The target was a nuclear transport factor 2 family protein from Actinomycetes, possibly a single domain of it.

Target sequence: MDETAQRVWDRMRQVYAGFLAGDPAAVDRLLDRDVTLWDSEEPQLVRGLGELAELRGRRPAGDDGPAGEAGSGGANLEVPRVVDLQASDPVVDVWGDTALLRHRLRVVFSGGRPDQWIRNTSVWRRVDGEWFAVHNHEDVLAAP

Starting antibody Fv, numbered sequentially within each chain: VH: QVQLVQSGAEVKKPGESVKVSCKASGYTLGTYFIHWVRQAPGQGLEWMGWISDSLELKQYNEKFKGRVTITADKSTSTAYMELSSLRSEDTAVYYCARQLRQDYYWGQGTTVTVSS VL: DIQMTQSPSSLSASVGDRVTITCKASQNINNRLAWYQQKPGKAPKLLISSASKLQSGVPSRFSGSGSGTDFTLTISSLQPEDFATYFCQQNNIWLMTFGQGTKVEIK

Predicted starting complex, target first:
């Protein structure tokens, strides 16, 4: 992969790192303000960082803290959360300041939930020498 | 419960290198970030860098860039920090810290003494 | 780069006192601030994450507040085992930046 294509791939993996760290600012700095997203668990197209922030606020999250002490006395099932993202098999095409990235993503959950396998497609644009995601599409494969 | 066990204390001379290991045990967690942080005697904590092996990403504090190398071996659940061209001011306790979201789990620390 | 400034650098207090320690970030870090306790010869122990989230096993006398640039750790009734140095730490956009620490001495 040439240097430009490698940069796009590195920035995509930084998006995943930001997600795993629970660091929305680290994610959003890699996205265009008007980014669009076909999220794997959202039926509507997400439009812009504002809608992305609202989506994050609505999602039932696995608690960041110790689950046992957050459980207040019921027979609580532990809510599965993403504990790993494994991105592989990148294919990057670059046309001037536009790039198309495809790759595979394995999403690993806590609590025995089966892995999720995603085919990911994203479009990137270079602005002032740096690449920002302008569109992302997650295509979830059926569970085996 | 996460346990991080670091390698034992080291005594080095100026100009040498040191490699500290940090092994995670007792867990089957997926990707996590391993940070390296040092604390000189009587001083505060100083971040050195981090690694994620499953994402093949790392970042260094610019102060140490060129002298620090952070690596990981996922098959043994062990992270490493190597600091080269040691100076007396590198005498410190070196910690690894595992990050899962906003939570951090620290190793016991490794004392590195650099003296002539 | 983000600087974290703690105040005070040290304090002495009696058992039962209310103790407050402040931490100021040089720029907005939202709620991405943690508080640590460190006793001599020991690794730092996480007390509070996300500015106000108390960690498992940490006594309820510890609390955190603030967002943006100004943060406070409060110990509502100081106990003898609370003798330690306390650090704030931010982790906005991957960086771990630490305050210089506050040493709490028990009279």
């Amino acid at each position: 992969m040439d240097e430009t294509a490698q940069r796009v791939w590195d920035r995509m993996r930084q998006v995943y790192a930001g997600f795993l760290a629970g660091d929305p600012a680290a994610v959003d700095r890699l996205l265009d303000r008007d980014v669009t997203l076909w999220d794997s668990e959202e039926p509507q197209l997400v439009r812009g960082l504002g809608e992305l922030a609202e989506l994050r606020g609505r999602r039932p999250a696995g608690d960041d803290g110790p689950a046992g002490e957050a459980g207040s006395g019921g027979a609580n099932l532990e809510v599965p959360r993403v504990v790993d993202l494994q991105a592989s098999d990148p294919v990057v095409d670059v046309w001037g300041d536009t790039a198309l990235l495809r790759h595979r993503l394995r999403v690993v959950f806590s609590g025995g939930r089966p892995d999720q396998w995603i085919r990911n497609t994203s479009v990137w644009r270079r602005v002032d020498g740096e690449w920002f995601a302008v569109h992302n599409h997650e295509d979830v494969l059926a569970a085996p | 419960q996460v346990q991080l066990v670091q390698s034992g204390a080291e005594v080095k001379k100026p100009g040498e290198s040191v490699k500290v290991s940090c092994k995670a045990s007792g867990y089957t967690l997926g990707t996590y970030f391993i940070h390296w942080v040092r604390q000189a005697p009587g001083q505060g904590l100083e971040w050195m860098g981090w690694i994620s092996d499953s994402l093949e990403l790392k970042q260094y504090n610019e102060k140490f860039k060129g002298r620090v190398t952070i690596t990981a071996d996922k098959s043994t659940s062990t992270a490493y920090m190597e600091l080269s061209s040691l100076r007396s001011e590198d005498t410190a306790v070196y910690y690894c810290a595992r990050q899962l979201r906003q939570d951090y789990y620290w190793g016991q620390g490794t004392t590195v003494t650099v003296s002539s | 780069d983000i600087q974290m400034t703690q105040s005070p650098s040290s304090l002495s207090a009696s058992v039962g006192d209310r103790v407050t320690i402040t931490c100021k970030a040089s720029q907005n870090i939202n709620n991405r601030l943690a508080w640590y306790q460190q006793k001599p010869g020991k690794a730092p122990k996480l007390l509070i994450s996300s500015a106000s989230k108390l960690q498992s096993g940490v006594p309820s006398r510890f609390s955190g507040s603030g967002s943006g640039t100004d943060f406070t750790l409060t110990i509502s009734s100081l106990q003898p085992e609370d003798f330690a140095t306390y650090f704030c730490q931010q982790n906005n956009i991957w960086l771990m930046t630490f305050g210089q620490g506050t040493k709490v001495e028990i009279k």

All structures and outcomes here came from computation, and no affinity was measured.

## Candidate 1

VH p.Gly30Tyr/p.Phe33Tyr changed two CDR-H1 residues. Gly30 had grazed target Val83 and Asp84, while Phe33 had rested on target Ala17, Leu20 and Ala21. Predicted binding was sharply reduced, and the starting design remained the reference. No reliable pose emerged. A hydroxyl may suit that nonpolar helical patch poorly, although added bulk at position 30 could also be responsible.

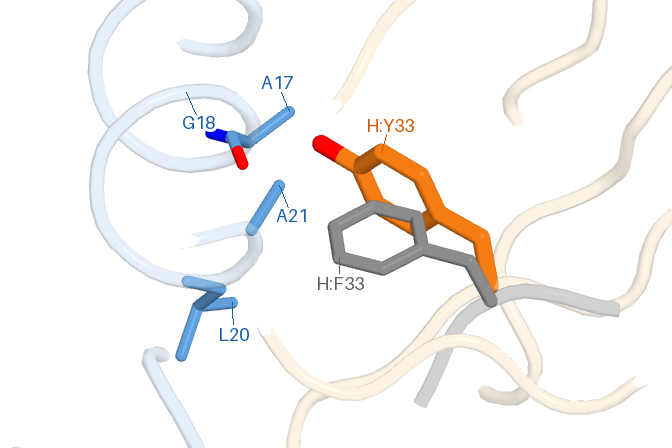
VH p.Phe33Tyr is overlaid on the reference pose near target Ala17, Leu20 and Ala21, with the old side chain gray, the new orange and the target blue. The close-ups each come from a single predicted structure, whose polar contacts are dashed; a bond that most other predictions lack is treated as absent in the text.

## Candidate 2

In VL p.Arg32Leu/p.Asn92Ser, the outgoing CDR-L1 arginine had formed a salt bridge with target Asp23 and hydrogen bonds to the Ala21 and Gly22 backbone. Asn92 had brushed target Asp23 and Ala25. The pair was computed to be highly unfavorable and was dropped. The complex could not be modelled with confidence; leucine perhaps surrendered arginine's contacts without replacing them.

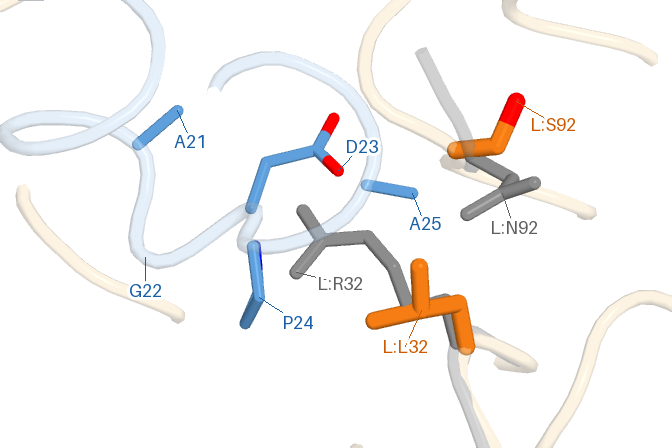
VL p.Arg32Leu/p.Asn92Ser is overlaid on the reference pose beside target Ala21 to Ala25.

## Candidate 3

VH p.Gly30Thr/p.Arg101Tyr replaced the glycine near target Val83 and Asp84, and a CDR-H3 arginine that had bonded to the target's Phe19 backbone and paired with Asp64. This candidate was predicted to bind more tightly and became the reference. Tyr101 lay against target Gly22, Gly65 and Pro66, whereas Thr30 hardly reached Asp84. A flat ring may suit these glycine- and proline-containing loops, though neither mutation was tested alone.

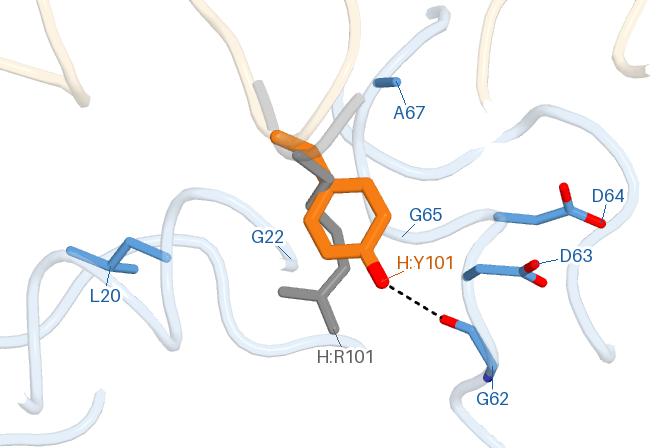
VH p.Arg101Tyr is shown with target Leu20, Gly22, Asp64 and Gly65.

## Candidate 4

VH p.Thr31Gly/p.Ser52Leu was combined with VL p.Arg32Tyr/p.Ile93Gly. In the reference, Thr31 had skimmed target Val83 and Asp84, and Ser52 had lacked a stable contact. Arg32 had paired with target Asp23, and Ile93 had covered target Ala17 and Ala21. Predicted binding was improved, and all four mutations entered the reference.

The pose shifted. VH Leu52 met target Ala17, and VL Tyr32 packed against target Asp23 and Pro24. The backbones of VH Gly31 and VL Gly93 hydrogen-bonded to target Asp84 and Asp23, respectively. VH Leu100 gained target Leu20 and Val83, while a few contacts elsewhere disappeared. The glycines plausibly allowed a closer approach, but the gain could not be assigned to one mutation.

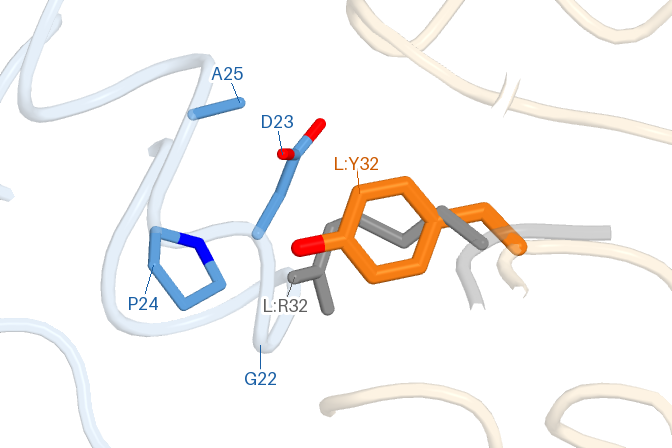
VL p.Arg32Tyr is shown with target Gly22 to Ala25.

## Candidate 5

VH p.Gly31Tyr/p.Phe33Leu/p.Asp103Glu accompanied VL p.Asn30Phe. Gly31 had bonded to target Asp84, Phe33 had covered target Ala17, Leu20 and Ala21, and Asp103 had paired with target Arg81. Asn30 had only grazed target Ala25. The set was predicted to be severely damaging and was rejected. With no dependable pose, crowding at VH 31 and thinner packing at VH 33 remained only possible explanations.

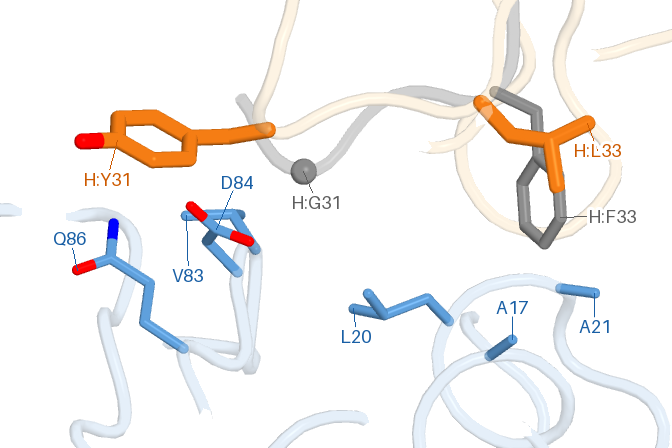
VH p.Gly31Tyr/p.Phe33Leu is overlaid on the reference pose near target Ala17, Leu20 and Asp84.

## Candidate 6

VH p.Gly31Pro/p.Leu55Arg was joined by VL p.Asn30Thr/p.Asn91Asp. Besides the bond from Gly31 to target Asp84, this affected Leu55, which had a backbone bond to target Arg13 and packed against Tyr16 and Ala17. The asparagines had lightly touched target Ala25 and Asp23, respectively. The candidate was predicted to bind far more weakly and was discarded. No convincing pose formed. Proline cannot donate a backbone hydrogen bond, and the new charges may have been repelled by target Arg13 and Asp23.

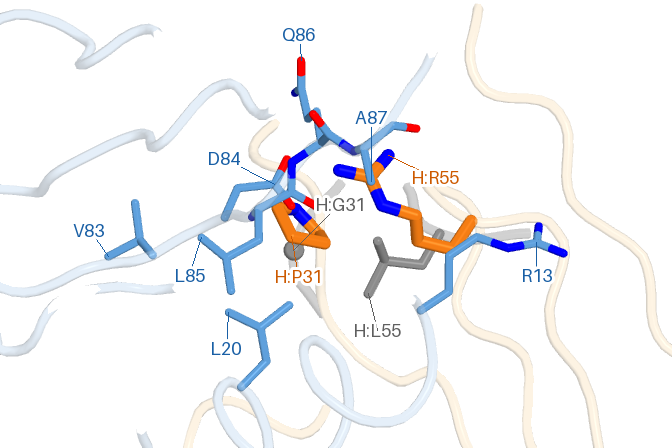
VH p.Gly31Pro/p.Leu55Arg is overlaid on the reference pose near target Arg13, Leu20 and Asp84.

## Candidate 7

VH p.Tyr101Gly was paired with VL p.Lys53Ser. Tyr101 had packed against target Phe19, Leu20, Gly22 and Arg81 and bonded to the Leu20 and Val82 backbone; Lys53 had no persistent contact. Predicted binding was reduced, so the reference stood. Gly101 kept only the backbone bond to target Leu20, and several other packing contacts lapsed. Because VL Ser53 also made no stable contact, loss of the ring was the likelier cause.

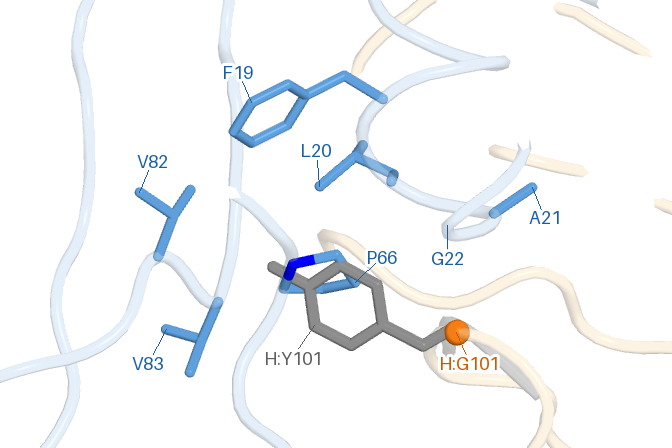
VH p.Tyr101Gly is shown with target Phe19, Leu20, Gly22 and Val82.

## Candidate 8

VH p.Leu55Ala/p.Tyr101Leu altered the CDR-H2 contact with target Tyr16 and Ala17 and the CDR-H3 contact spanning target Phe19 to Val82's backbone. The combination was computed to be strongly unfavorable and was not kept. Its placement was uncertain. Shrinking both side chains probably removed too much packing, and leucine lacks tyrosine's hydrogen-bonding hydroxyl.

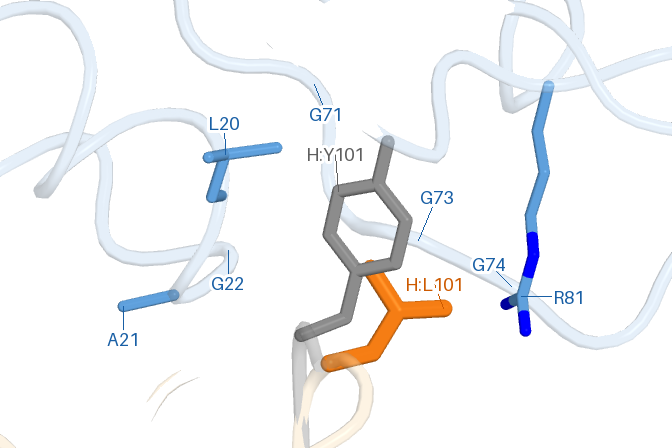
VH p.Tyr101Leu is overlaid on the reference pose near target Leu20, Gly22 and Arg81.

## Candidate 9

VH p.Ser54His/p.Asp103Ser exchanged a serine hydrogen-bonded to target Asp84 and an aspartate salt-bridged to target Arg81. Predicted binding fell steeply, and neither mutation was retained. In an altered pose, His54 still bonded to target Asp84 and also touched Gln86, but Ser103 merely brushed target Asp63. The missing salt bridge or the bulkier histidine may have displaced the antibody.

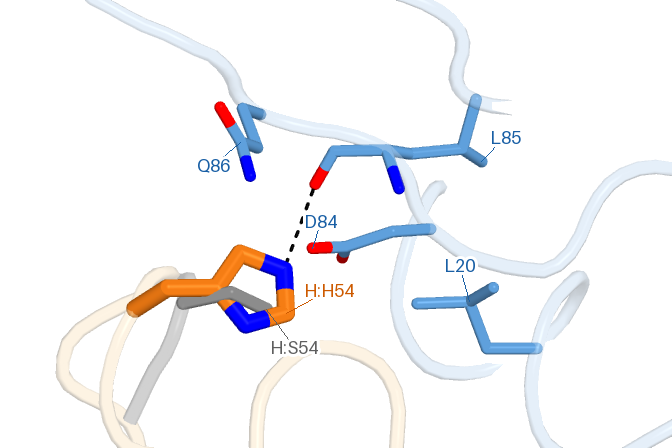
VH p.Ser54His is shown with target Asp84, Leu85 and Gln86.

## Candidate 10

VH p.Thr30Asp and VL p.Gly93Lys replaced residues then hydrogen-bonded to target Asp84 and Asp23, respectively. Predicted binding was essentially unchanged, and the reference was kept. Asp30 sat against the like-charged target Asp84, and Lys93 made only glancing contact with target Asp23 and Arg29. These contacts did not explain the absence of a penalty.

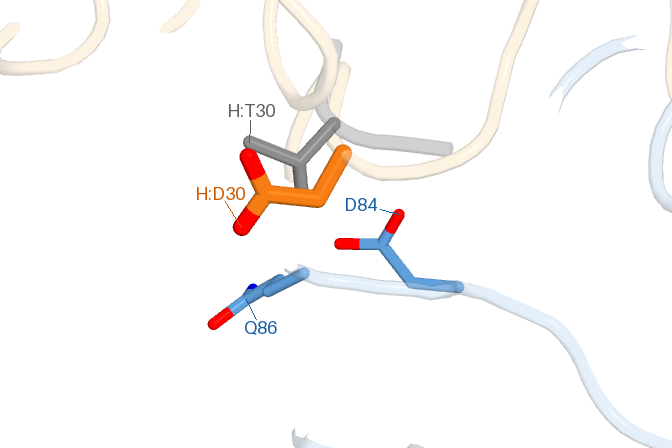
VH p.Thr30Asp is shown with target Asp84 and Gln86.

## Candidate 11

VH p.Leu100Phe came with VL p.Asn92Ser. Leu100 had rested on target Leu20 and Val83, and Asn92 had skimmed target Asp23, Ala25 and Arg29. Both together were predicted to be tolerated, without displacing the reference. Phe100 contacted target Arg81 and Val83, VH Tyr101 lost its packing on target Phe19 and Leu20, and Ser92 grazed target Asp23. Gains and losses may have balanced.

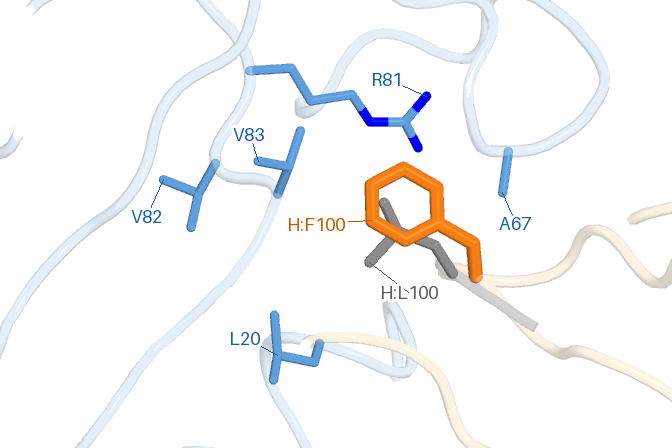
VH p.Leu100Phe is shown with target Leu20, Arg81 and Val83.

## Candidate 12

VH p.Leu52Tyr/p.Tyr101Gly was combined with VL p.Lys53Ser/p.Asn92Ser. Leu52 had touched target Ala17, and Tyr101 had bridged the target's Phe19 and Arg81 regions; the VL residues had little or no contact. Much weaker binding was predicted, and the candidate was set aside. The pose moved: Tyr52 reached target Leu20 and Asp84, VH Gly31 lost its bond to that aspartate, and Gly101 kept only its backbone bond. The decline exceeded that of candidate 7, suggesting that Tyr52 was too large, although it was not tested alone.

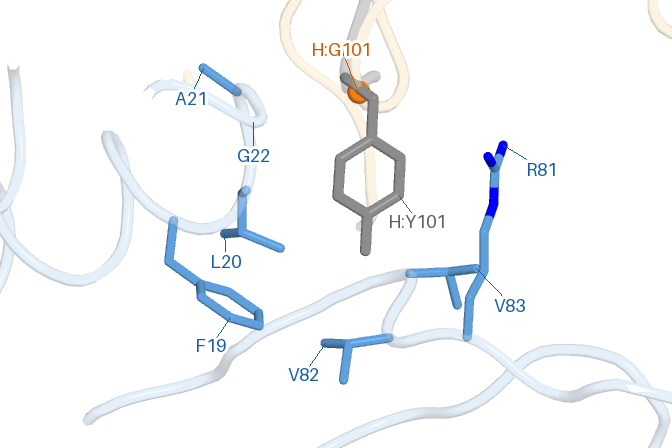
VH p.Tyr101Gly is shown with target Phe19, Leu20 and Arg81.

## Candidate 13

VH p.Gly31His/p.Leu57Trp accompanied VL p.Lys53Tyr/p.Gly93Asn. The glycines had made backbone bonds to target Asp84 and Asp23, Leu57 had lain against target Arg13 and Gln14, and Lys53 had no lasting partner. These mutations were computed to be very unfavorable and were abandoned. No trustworthy pose was obtained. Since VL 93 had accepted lysine, excess bulk at VH 31 or 57 seemed a plausible cause.

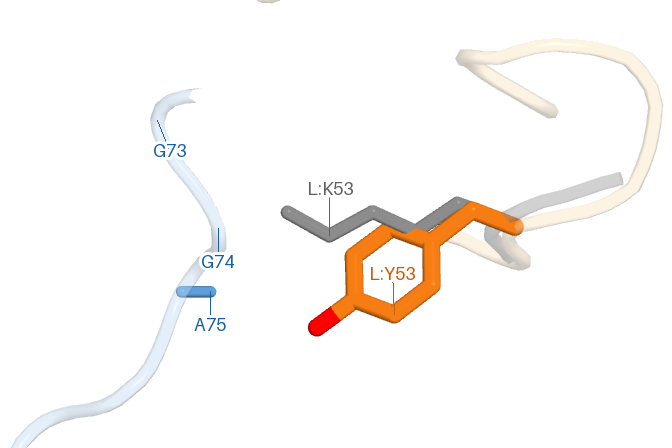
VL p.Lys53Tyr is overlaid on the reference pose near target Gly73, Gly74 and Ala75.

## Candidate 14

VH p.Tyr101Arg and VL p.Tyr32Ser removed the rings lying against target Phe19, Leu20, Gly22 and Arg81, and against target Asp23 and Pro24, respectively. The candidate was predicted to bind more weakly, leaving the reference in place. Arg101 bonded to the target's Phe19 and Val82 backbone and paired with Asp63, but Ser32 made no stable contact. The new polar interactions apparently did not compensate for the lost aromatic packing.

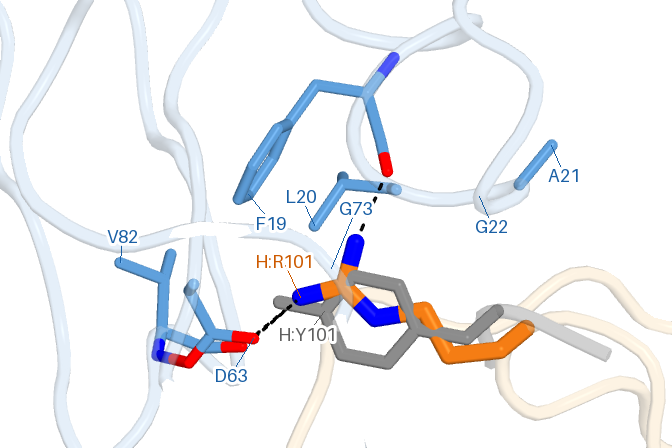
VH p.Tyr101Arg is shown with target Phe19, Asp63 and Val82.

## Candidate 15

VL p.Asn92Phe/p.Met96Arg changed two CDR-L3 residues. Asn92 had brushed target Asp23, Ala25 and Arg29, while Met96 had no regular contact. The pair was predicted to be advantageous and was adopted into the reference. Phe92 packed against target Arg29, possibly helped by the attraction between an aromatic ring and a cation. Arg96 made no stable target contact, though an indirect contribution could not be excluded.

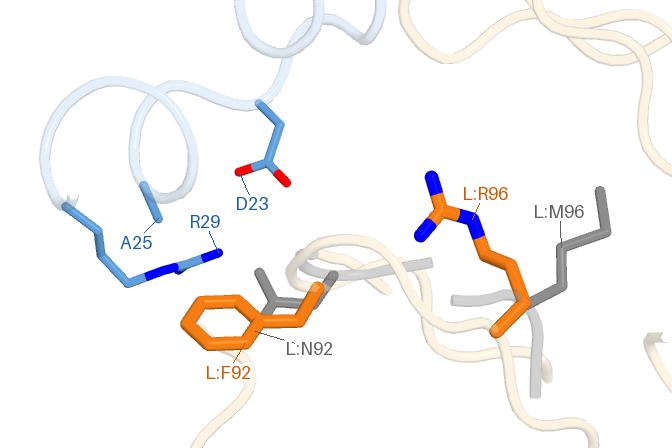
VL p.Asn92Phe/p.Met96Arg is shown with target Asp23, Ala25 and Arg29.

## Candidate 16

VH p.Leu55Gly was paired with VL p.Trp94Leu. Leu55 had covered target Arg13, Tyr16 and Ala17, and Trp94 had covered target Gln14, Ala17, Gly18 and Ala26. Predicted binding was greatly reduced, and the reference was retained. The model found no secure pose, probably because both chains lost packing on the same helix.

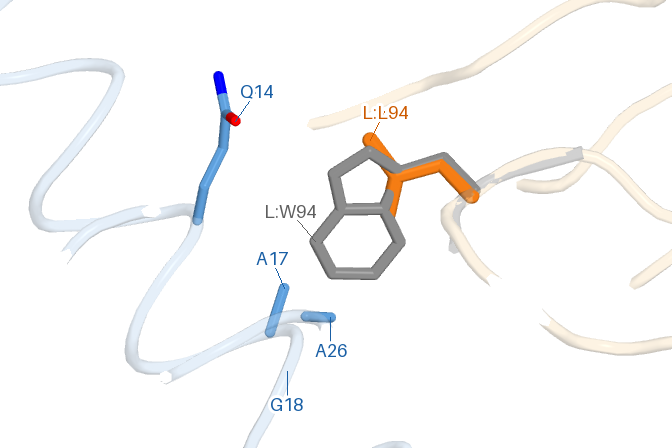
VL p.Trp94Leu is overlaid on the reference pose near target Gln14, Ala17, Gly18 and Ala26.

## Final design and target preferences

Candidate 15 was the best overall, with a confidently modelled interface and predicted binding far better than at the start. It carried VH p.Gly30Thr/p.Thr31Gly/p.Ser52Leu/p.Arg101Tyr and VL p.Arg32Tyr/p.Asn92Phe/p.Ile93Gly/p.Met96Arg.

Final sequence: VH: QVQLVQSGAEVKKPGESVKVSCKASGYTLTGYFIHWVRQAPGQGLEWMGWILDSLELKQYNEKFKGRVTITADKSTSTAYMELSSLRSEDTAVYYCARQLYQDYYWGQGTTVTVSS VL: DIQMTQSPSSLSASVGDRVTITCKASQNINNYLAWYQQKPGKAPKLLISSASKLQSGVPSRFSGSGSGTDFTLTISSLQPEDFATYFCQQNFGWLRTFGQGTKVEIK

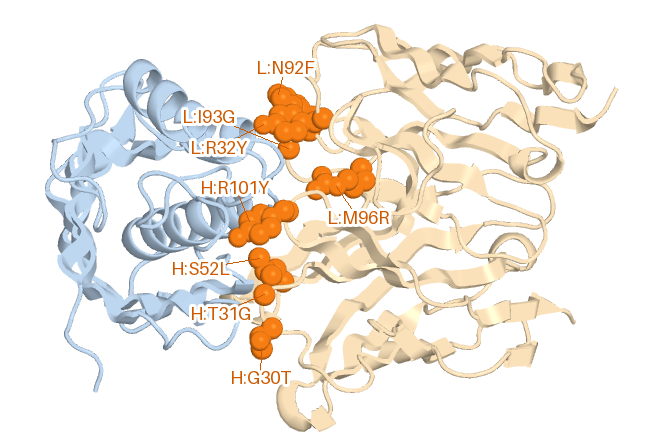
The final complex is shown with the target pale blue, the binder pale orange and the mutated side chains as orange spheres.

The predictions favored nonpolar coverage of the target helix from Arg13 to Ala21, supplied by VH Phe33, Leu52, Leu55, Leu57 and Leu100 and by VL Trp94. They also favored aromatic rings over the neighboring surface: VH Tyr101 between target Phe19 and Arg81, VL Tyr32 on target Asp23 to Ala25, and VL Phe92 on target Arg29. Polar contacts completed the interface, with VH Thr30, Ser54 and the Gly31 backbone bonding to target Asp84, and acidic VH Glu56 and Asp103 pairing with target Arg13 and Arg81.

VH 30, VH 100 and VL 93 accepted some variation. Every candidate combined mutations, so individual preferences remained inferences. The predictions disfavored combinations that put bulk or proline at VH 31, enlarged VH Leu52 or Ser54, replaced VH Phe33, Leu55, Tyr101 or Asp103, or shrank VL Tyr32 or Trp94.